# Mutations in a minibinder against yeast Altered inheritance of mitochondria protein 41

The target was Altered inheritance of mitochondria protein 41, mitochondrial, from *Saccharomyces*.

Target sequence: MFRQSIRPLVSNRLTFIRYNSSPAYTAAVSLLKGDLKKAMIAKDEMKKTAIRNMLSAIKNKEIALKGKSADEYSLYDMYSKLISQRKDSINEFLANKRDDLVAKEQGEMDIIKKYMDQLPVSSELDIDQNVKKLLDALKTKAGEKKVQIKEIMGEIDWKSLPTEWKTSPTAIKNSIVKQFKEIFK

Starting binder sequence: ESLMERFIREYRRRNPHVSDELMRLISGEAERTFRELLEDYGGSEKALKEAFFRYLDYRNYDYLEAQ

The two are predicted to dock like this:
Amino acid sequence: MFRQSIRPLVSNRLTFIRYNSSPAYTAAVSLLKGDLKKAMIAKDEMKKTAIRNMLSAIKNKEIALKGKSADEYSLYDMYSKLISQRKDSINEFLANKRDDLVAKEQGEMDIIKKYMDQLPVSSELDIDQNVKKLLDALKTKAGEKKVQIKEIMGEIDWKSLPTEWKTSPTAIKNSIVKQFKEIFK
Amino acid sequence: ESLMERFIREYRRRNPHVSDELMRLISGEAERTFRELLEDYGGSEKALKEAFFRYLDYRNYDYLEAQ
Repeated sequence: MFRQSIRPLVSNRLTFIRYNSSPAYTAAVSLLKGDLKKAMIAKDEMKKTAIRNMLSAIKNKEIALKGKSADEYSLYDMYSKLISQRKDSINEFLANKRDDLVAKEQGEMDIIKKYMDQLPVSSELDIDQNVKKLLDALKTKAGEKKVQIKEIMGEIDWKSLPTEWKTSPTAIKNSIVKQFKEIFK
Repeated sequence: ESLMERFIREYRRRNPHVSDELMRLISGEAERTFRELLEDYGGSEKALKEAFFRYLDYRNYDYLEAQ
């Protein structure tokens, strides 16, 4: 078997695939790995499950990035996706009156939310407040004119606004989608 | 091709590093797990697939760490 992962076997194109992780990204991943060990010792099955899910998603994303930079905003987007998947399952389990499965999904989701809240990024509440102010201003500007969400997306300075708001473009987009119908009714 | 086999094919397409050794090692457990998930998630193919992918993620992560 020739499975040797050593530096001499990494060609210039494999050397190009190097981690460009922010300090906050690195710290968050290290925290998860340490807490997994603690959860294993404590036999905390719910925490083990949630952390394994997060670490697996991180590893899969790192492979997909192929050496592009990884930062705390990518972690926020990833954790948000995992949370969204659990919300969908909770809705199904509520419809089927499976309170045992609701409790399981909710517990894992709450653990993921806790790690997401520790990221040094804007909270969902902060993002939603900023987006609401932006959408209210755009509604006032439009007056009685009918506005499509496509037009809202086109008004946004995607080059600067995510940096200004310390968030990802995905987080802003998701907040707009969430609030658009109520504000522009 | 069964629904489980379709999900595994899709999972491996998204995660090309997943080894044949792992899939062989977990084959019986995966089938039992899928049947359990089908009882709970059978009303939504999307939710069923995502729950099964969480299972595969757990086993793949543990496998890679053991390497």

All structures and changes in binding described here were computed, and none was measured.

## R54I

Arg54, in binder helix 3, formed salt bridges with target Glu105 and Glu108 and lay against Asn53 and the similarly charged Arg86. Replacing it with isoleucine was predicted to destabilize the complex greatly. The design could not be placed reliably on the target, so its contacts were unknown. Losing both salt bridges may have outweighed any relief from repulsion. The starting design remained the parent.

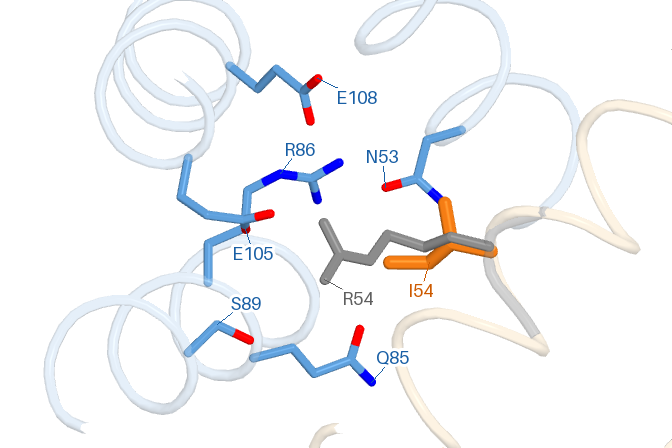
R54I overlaid on the parent's pose, with the old side chain in gray, the new one in orange and target residues, including Arg86, Glu105 and Glu108, in blue. Dashes in these pictures mark polar contacts in a single prediction; the description keeps to bonds found in a majority of the models.

## N15Y and D57N

Binder Asn15, in a loop, and Asp57, in helix 3, both hydrogen-bonded to target Asn60, and Asp57 also had a backbone hydrogen bond with target Ser56. Together, N15Y and D57N were predicted to strengthen binding substantially. Tyr15 rested against Asn60, while Asn57 kept only the bond to Asn60. Elsewhere, contacts with target Leu101 and Glu108 were lost. The broader aromatic surface or the removal of an interfacial charge may have helped, but this design did not separate them. It became the parent.

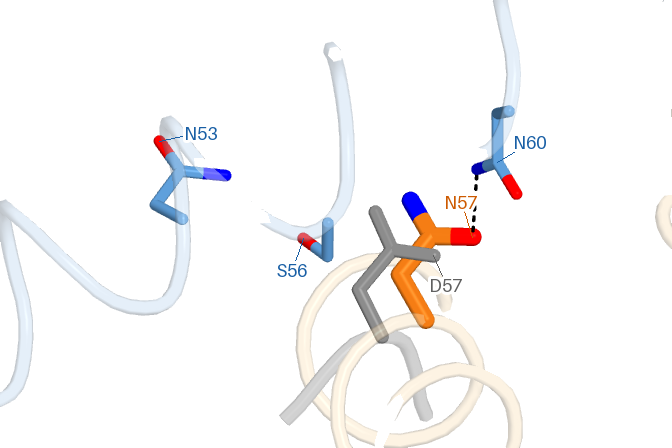
D57N beside target Asn53, Ser56 and Asn60.

## R54I and N60Q

In helix 3 of the parent, Arg54 paired with target Glu105 and lay near Arg86, while the binder's own Asn60 only grazed target Asn60. Combining R54I with N60Q was predicted to weaken binding severely. No dependable model of the complex emerged, and neither mutation was kept. Since R54I alone had behaved similarly, loss of the arginine was probably sufficient, leaving the effect of N60Q unknown.

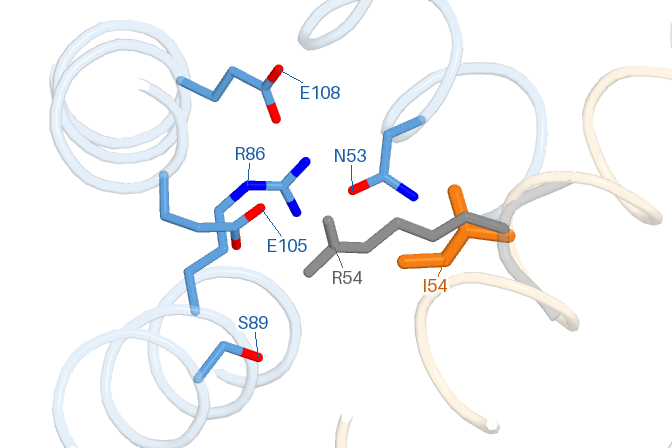
R54I superimposed on the parent's pose, near target Asn53, Arg86, Glu105 and Glu108.

## Y58K

Tyr58, in binder helix 3, packed against target Arg52 and Asn53 and hydrogen-bonded to the backbone of Thr49. Lysine here was predicted to destabilize the complex markedly. Of those partners, Lys58 retained only Arg52, bringing two positive charges together. Repulsion and the loss of the ring's nonpolar surface were plausible causes. The parent was unchanged.

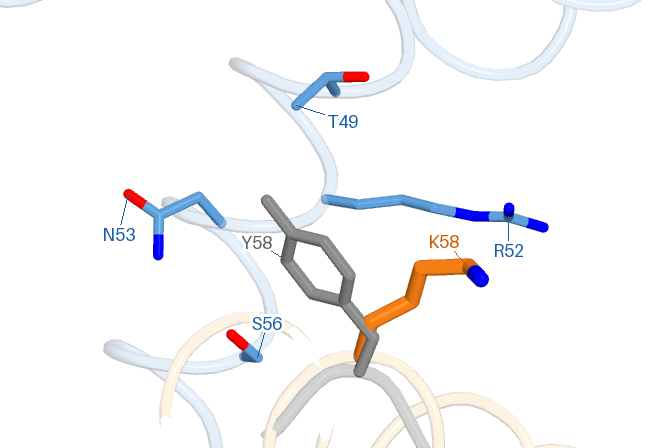
Y58K with target Thr49, Arg52, Asn53 and Ser56.

## H17Y and Y58I

The binder's loop residue His17 touched target Ile63, and Tyr58 contacted target Thr49, Arg52 and Asn53. With H17Y and Y58I, predicted binding was essentially unchanged. Tyr17 stayed against Ile63 and added a hydrogen bond to target Asn60, whereas Ile58 touched only Arg52. From this design alone, the mutations could have been individually neutral or could have offset each other. The pair was not carried forward.

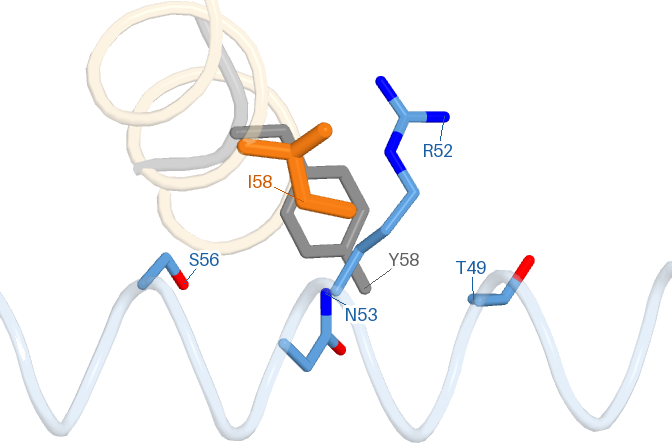
Y58I in the double mutant, near target Thr49, Arg52 and Asn53.

## Y58I

Y58I alone replaced the helix 3 tyrosine that reached target Thr49, Arg52 and Asn53. The mutation was predicted to stabilize the complex. Ile58 packed against Arg52 only, and binder Asp40 regained its contact with target Leu101. A compact hydrophobic group may have suited the aliphatic stem of Arg52, although the contacts did not fully explain the gain. The comparison also suggested that H17Y had cancelled this benefit in the preceding design. Y58I was incorporated into the parent.

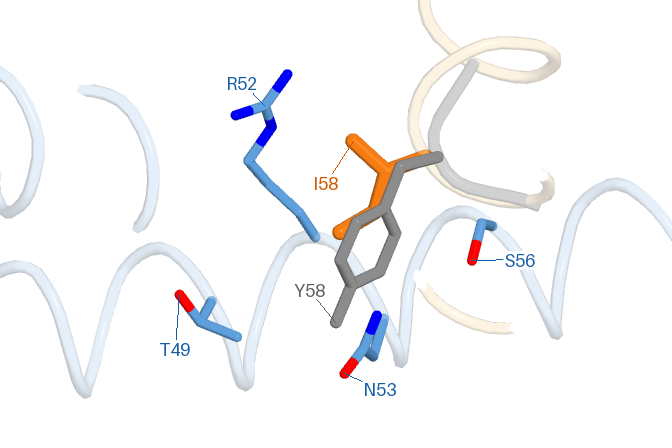
Y58I with target Thr49, Arg52, Asn53 and Ser56.

## S44A and R59I

Ser44, in a binder loop, hydrogen-bonded to target Glu92, while Arg59 in helix 3 had no persistent partner on the target. The design carrying S44A and R59I was predicted to weaken binding greatly. Its placement on the target was too uncertain to assign contacts. Alanine lacked the serine hydroxyl, and a β-branched residue at position 59 might have disturbed the helix, but neither could be singled out. Both were discarded.

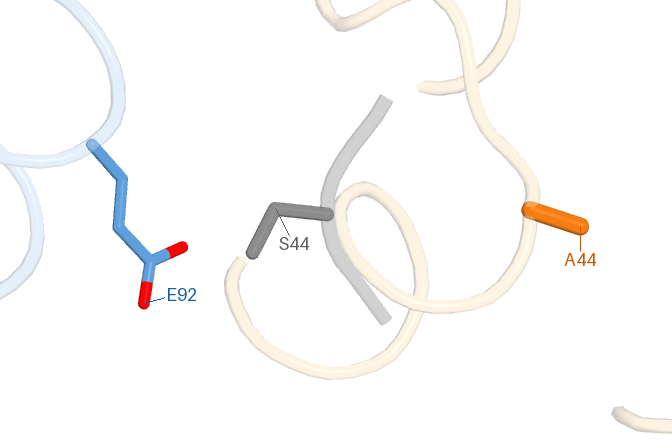
S44A laid over the parent's pose, next to target Glu92.

## I58N

Binder Ile58, which lay against target Arg52, was changed to the similarly sized but polar asparagine. A large destabilization of the complex was predicted. Asn58 still touched Arg52 and even gained a hydrogen bond to target Asn53. Taken with the lysine result, this suggested that nonpolar surface mattered more here than hydrogen bonding, perhaps because polar groups are costly to remove from water. The parent kept Ile58.

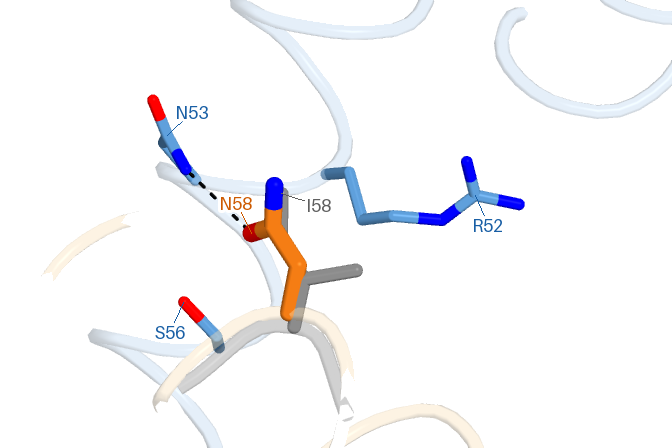
I58N beside target Arg52, Asn53 and Ser56.

## Y15F and N57Q

Binder Tyr15 and Asn57 both engaged target Asn60, through packing and a hydrogen bond, respectively. Y15F and N57Q were jointly predicted to weaken binding sharply. Phe15 preserved the packing, but Gln57 lost the hydrogen bond and made only glancing contact with target Asn53, Ser56 and Asn60. The extra methylene may have displaced the amide from its partner, though this design did not exclude a role for the tyrosine hydroxyl. Neither mutation was retained.

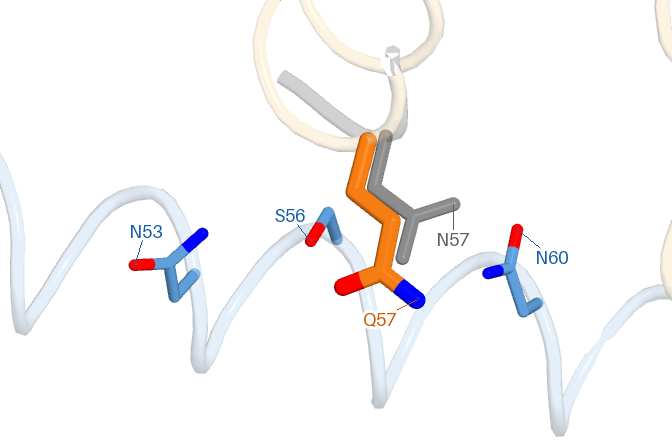
N57Q near target Asn53, Ser56 and Asn60.

## S44D

The binder's loop residue Ser44, a hydrogen-bond partner of target Glu92, was mutated to aspartate. This was predicted to destabilize the complex strongly. Asp44 hydrogen-bonded to target Asn96 but pressed its negative charge close to Glu92. The salt bridges from binder Asp40 to target Arg98 and from binder Lys46 to target Asp88 also disappeared. Repulsion between the carboxylates probably shifted this part of the interface, and Ser44 stayed in the parent.

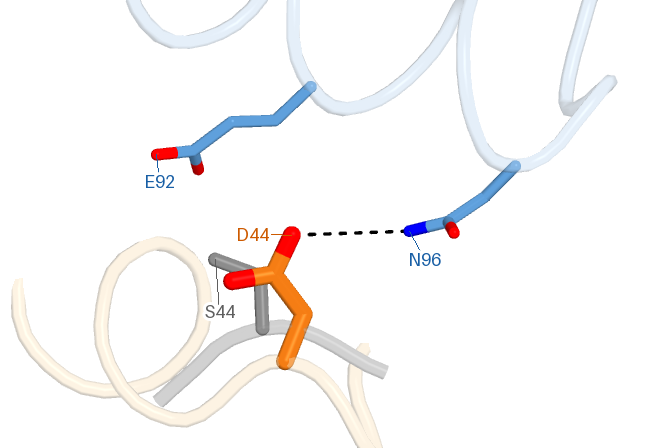
S44D with target Glu92 and Asn96.

## E50Q

Glu50, in binder helix 3, lay against target Gln85 and hydrogen-bonded to Ser89. Its neutral counterpart, glutamine, was predicted to strengthen binding. Gln50 kept only the Gln85 contact. Elsewhere, binder Tyr41 gained a hydrogen bond to target Glu105 and Ile58 reached target Asn53, while Ser44 lost its hydrogen bond to target Glu92. Removing a negative charge near a target helix bearing Asp88 and Glu92 may have been favorable. This design became the parent.

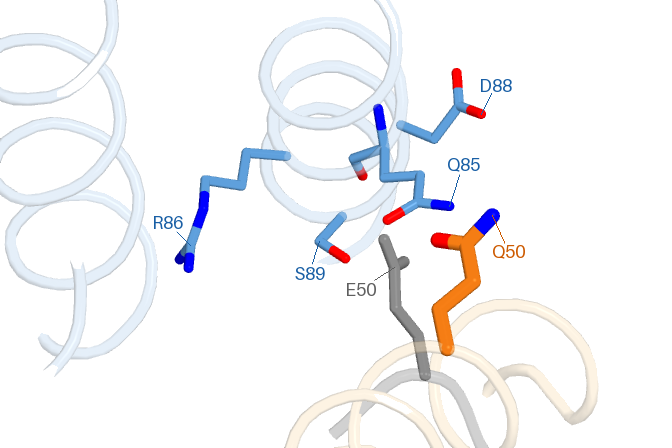
E50Q among target Gln85, Arg86, Asp88 and Ser89.

## Y15N

Y15N restored the starting residue in the binder loop, where Tyr15 had rested on target Asn60. Binding was predicted to weaken greatly. Asn15 scarcely reached Asn60, suggesting that the larger ring was needed to span the gap. The result supported a contribution from Tyr15 to the earlier gain with N15Y and D57N, and the tyrosine was retained.

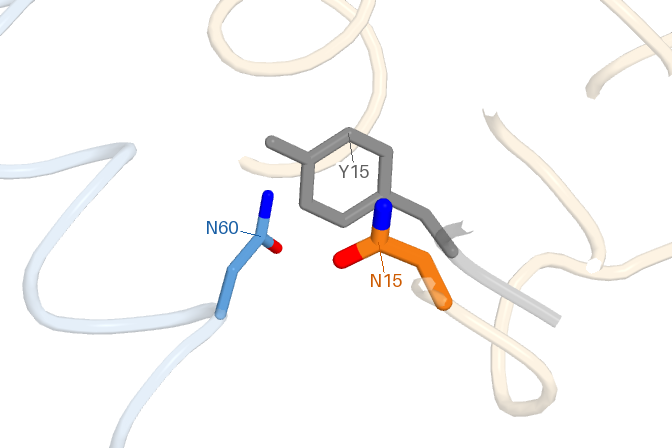
Y15N opposite target Asn60.

## I58W

Tryptophan was substituted for binder Ile58, which in this parent touched target Arg52 and Asn53. The predicted stability of the complex stayed about the same. Trp58 kept the Arg52 contact and exchanged Asn53 for target Leu36, while contacts around binder Asp40 and Tyr41 rearranged. The site appeared to accept a large hydrophobic group without rewarding the added bulk. The parent was not replaced.

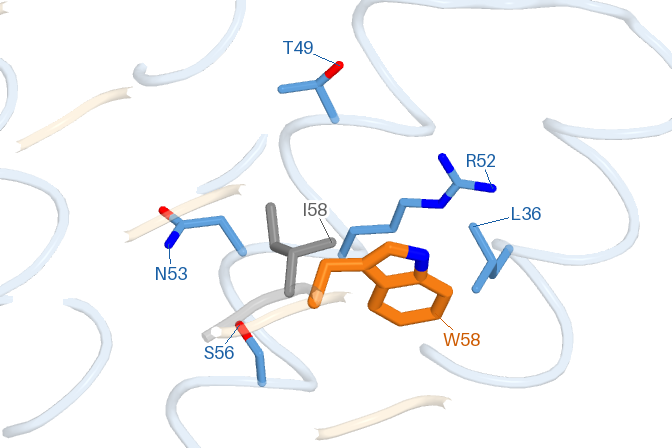
I58W with target residues including Leu36, Arg52 and Asn53.

## D40R and I58Y

Asp40, in binder helix 2, formed a salt bridge with target Arg98 and touched Leu101, while Ile58 lay against target Arg52 and Asn53. D40R with I58Y was predicted neither to strengthen nor to weaken binding appreciably. Arg40 retained Leu101, traded the salt bridge for a backbone hydrogen bond with Arg98 and approached the positive target Lys104. Tyr58 touched only Arg52. New packing of binder Tyr41 on target Leu101 and binder Ala47 on target Phe93 may have balanced lost polar contacts. The pair was not adopted.

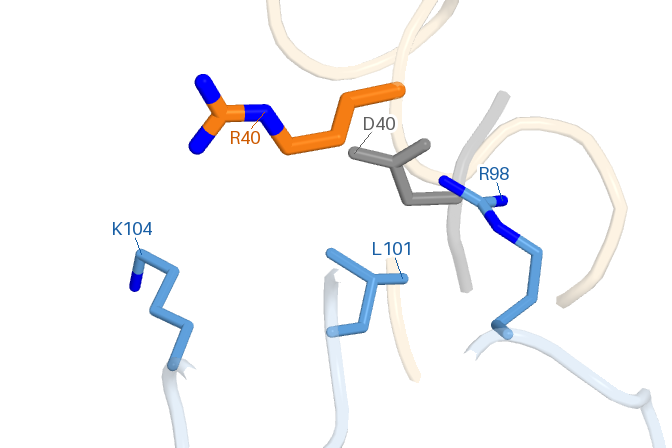
D40R near target Arg98, Leu101 and Lys104.

## Y15N and Y61V

Binder Tyr15 contacted target Asn60, and Tyr61 in helix 3 lay across target Leu55, Ser56 and Lys59. Y15N and Y61V together were predicted to destabilize the complex. Asn15 only brushed Asn60, Val61 no longer reached Leu55, and the salt bridge from binder Arg54 to target Glu105 was lost. The penalty was smaller than for Y15N alone, so valine may have compensated in part, possibly through a new hydrogen bond between the Asn60 residues of the two chains. The parent was kept.

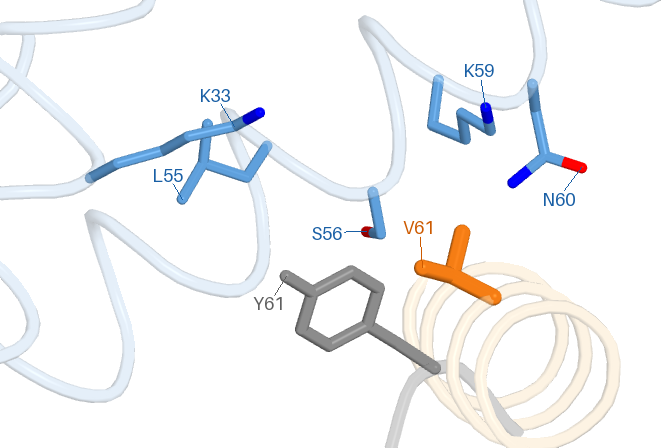
Y61V with target residues including Leu55, Ser56 and Lys59.

## Y15F

Y15F removed only the hydroxyl from the binder loop tyrosine that packed against target Asn60. Little change in binding was predicted. Phe15 made the same contact, indicating that the ring was probably the useful feature. This also pointed to N57Q as the likelier cause of the earlier loss with Y15F and N57Q, although the parents differed at position 50. Tyr15 was left in place.

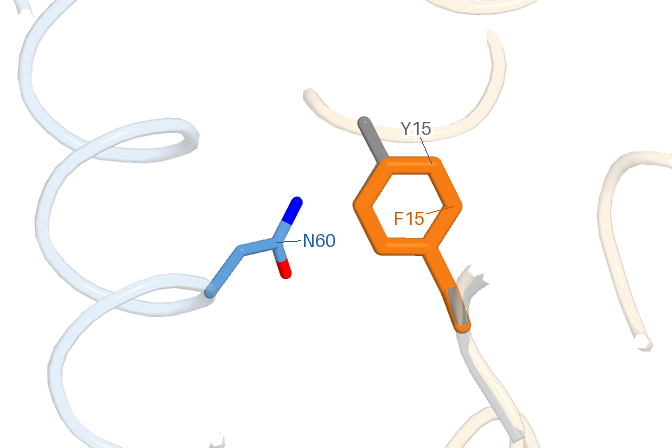
Y15F beside target Asn60.

## The design with N15Y, E50Q, D57N and Y58I

The best design overall carried these four mutations, which together were predicted to strengthen binding greatly relative to the start.

Final binder sequence: ESLMERFIREYRRRYPHVSDELMRLISGEAERTFRELLEDYGGSEKALKQAFFRYLNIRNYDYLEAQ

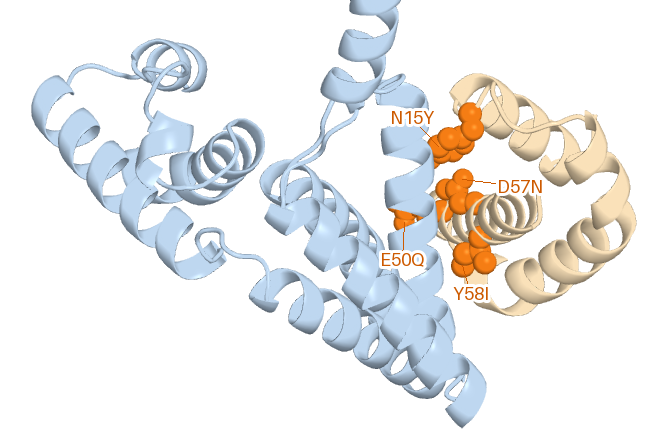
The final complex, with the target in pale blue, the binder in pale orange and side chains that differ from the start as orange spheres.

Helix 3 carried most of the modelled interface. On it, the predictions favored arginine at position 54 near target Glu105, a hydrophobic residue at 58 against target Arg52, and neutral glutamine at 50 beside target Gln85. Target Asn60 was best served by an aromatic ring at binder loop position 15 and, probably, a short amide at 57. Binder Tyr41, Lys46, Asp62, Leu64 and Glu65 supplied further contacts but were never varied.

The predictions disfavored isoleucine at binder position 54, lysine or asparagine at 58, asparagine at 15, and aspartate at 44 next to target Glu92. Overall, they favored nonpolar packing at positions 15 and 58 and compatible charges elsewhere, while an added hydrogen bond was no guarantee of improvement.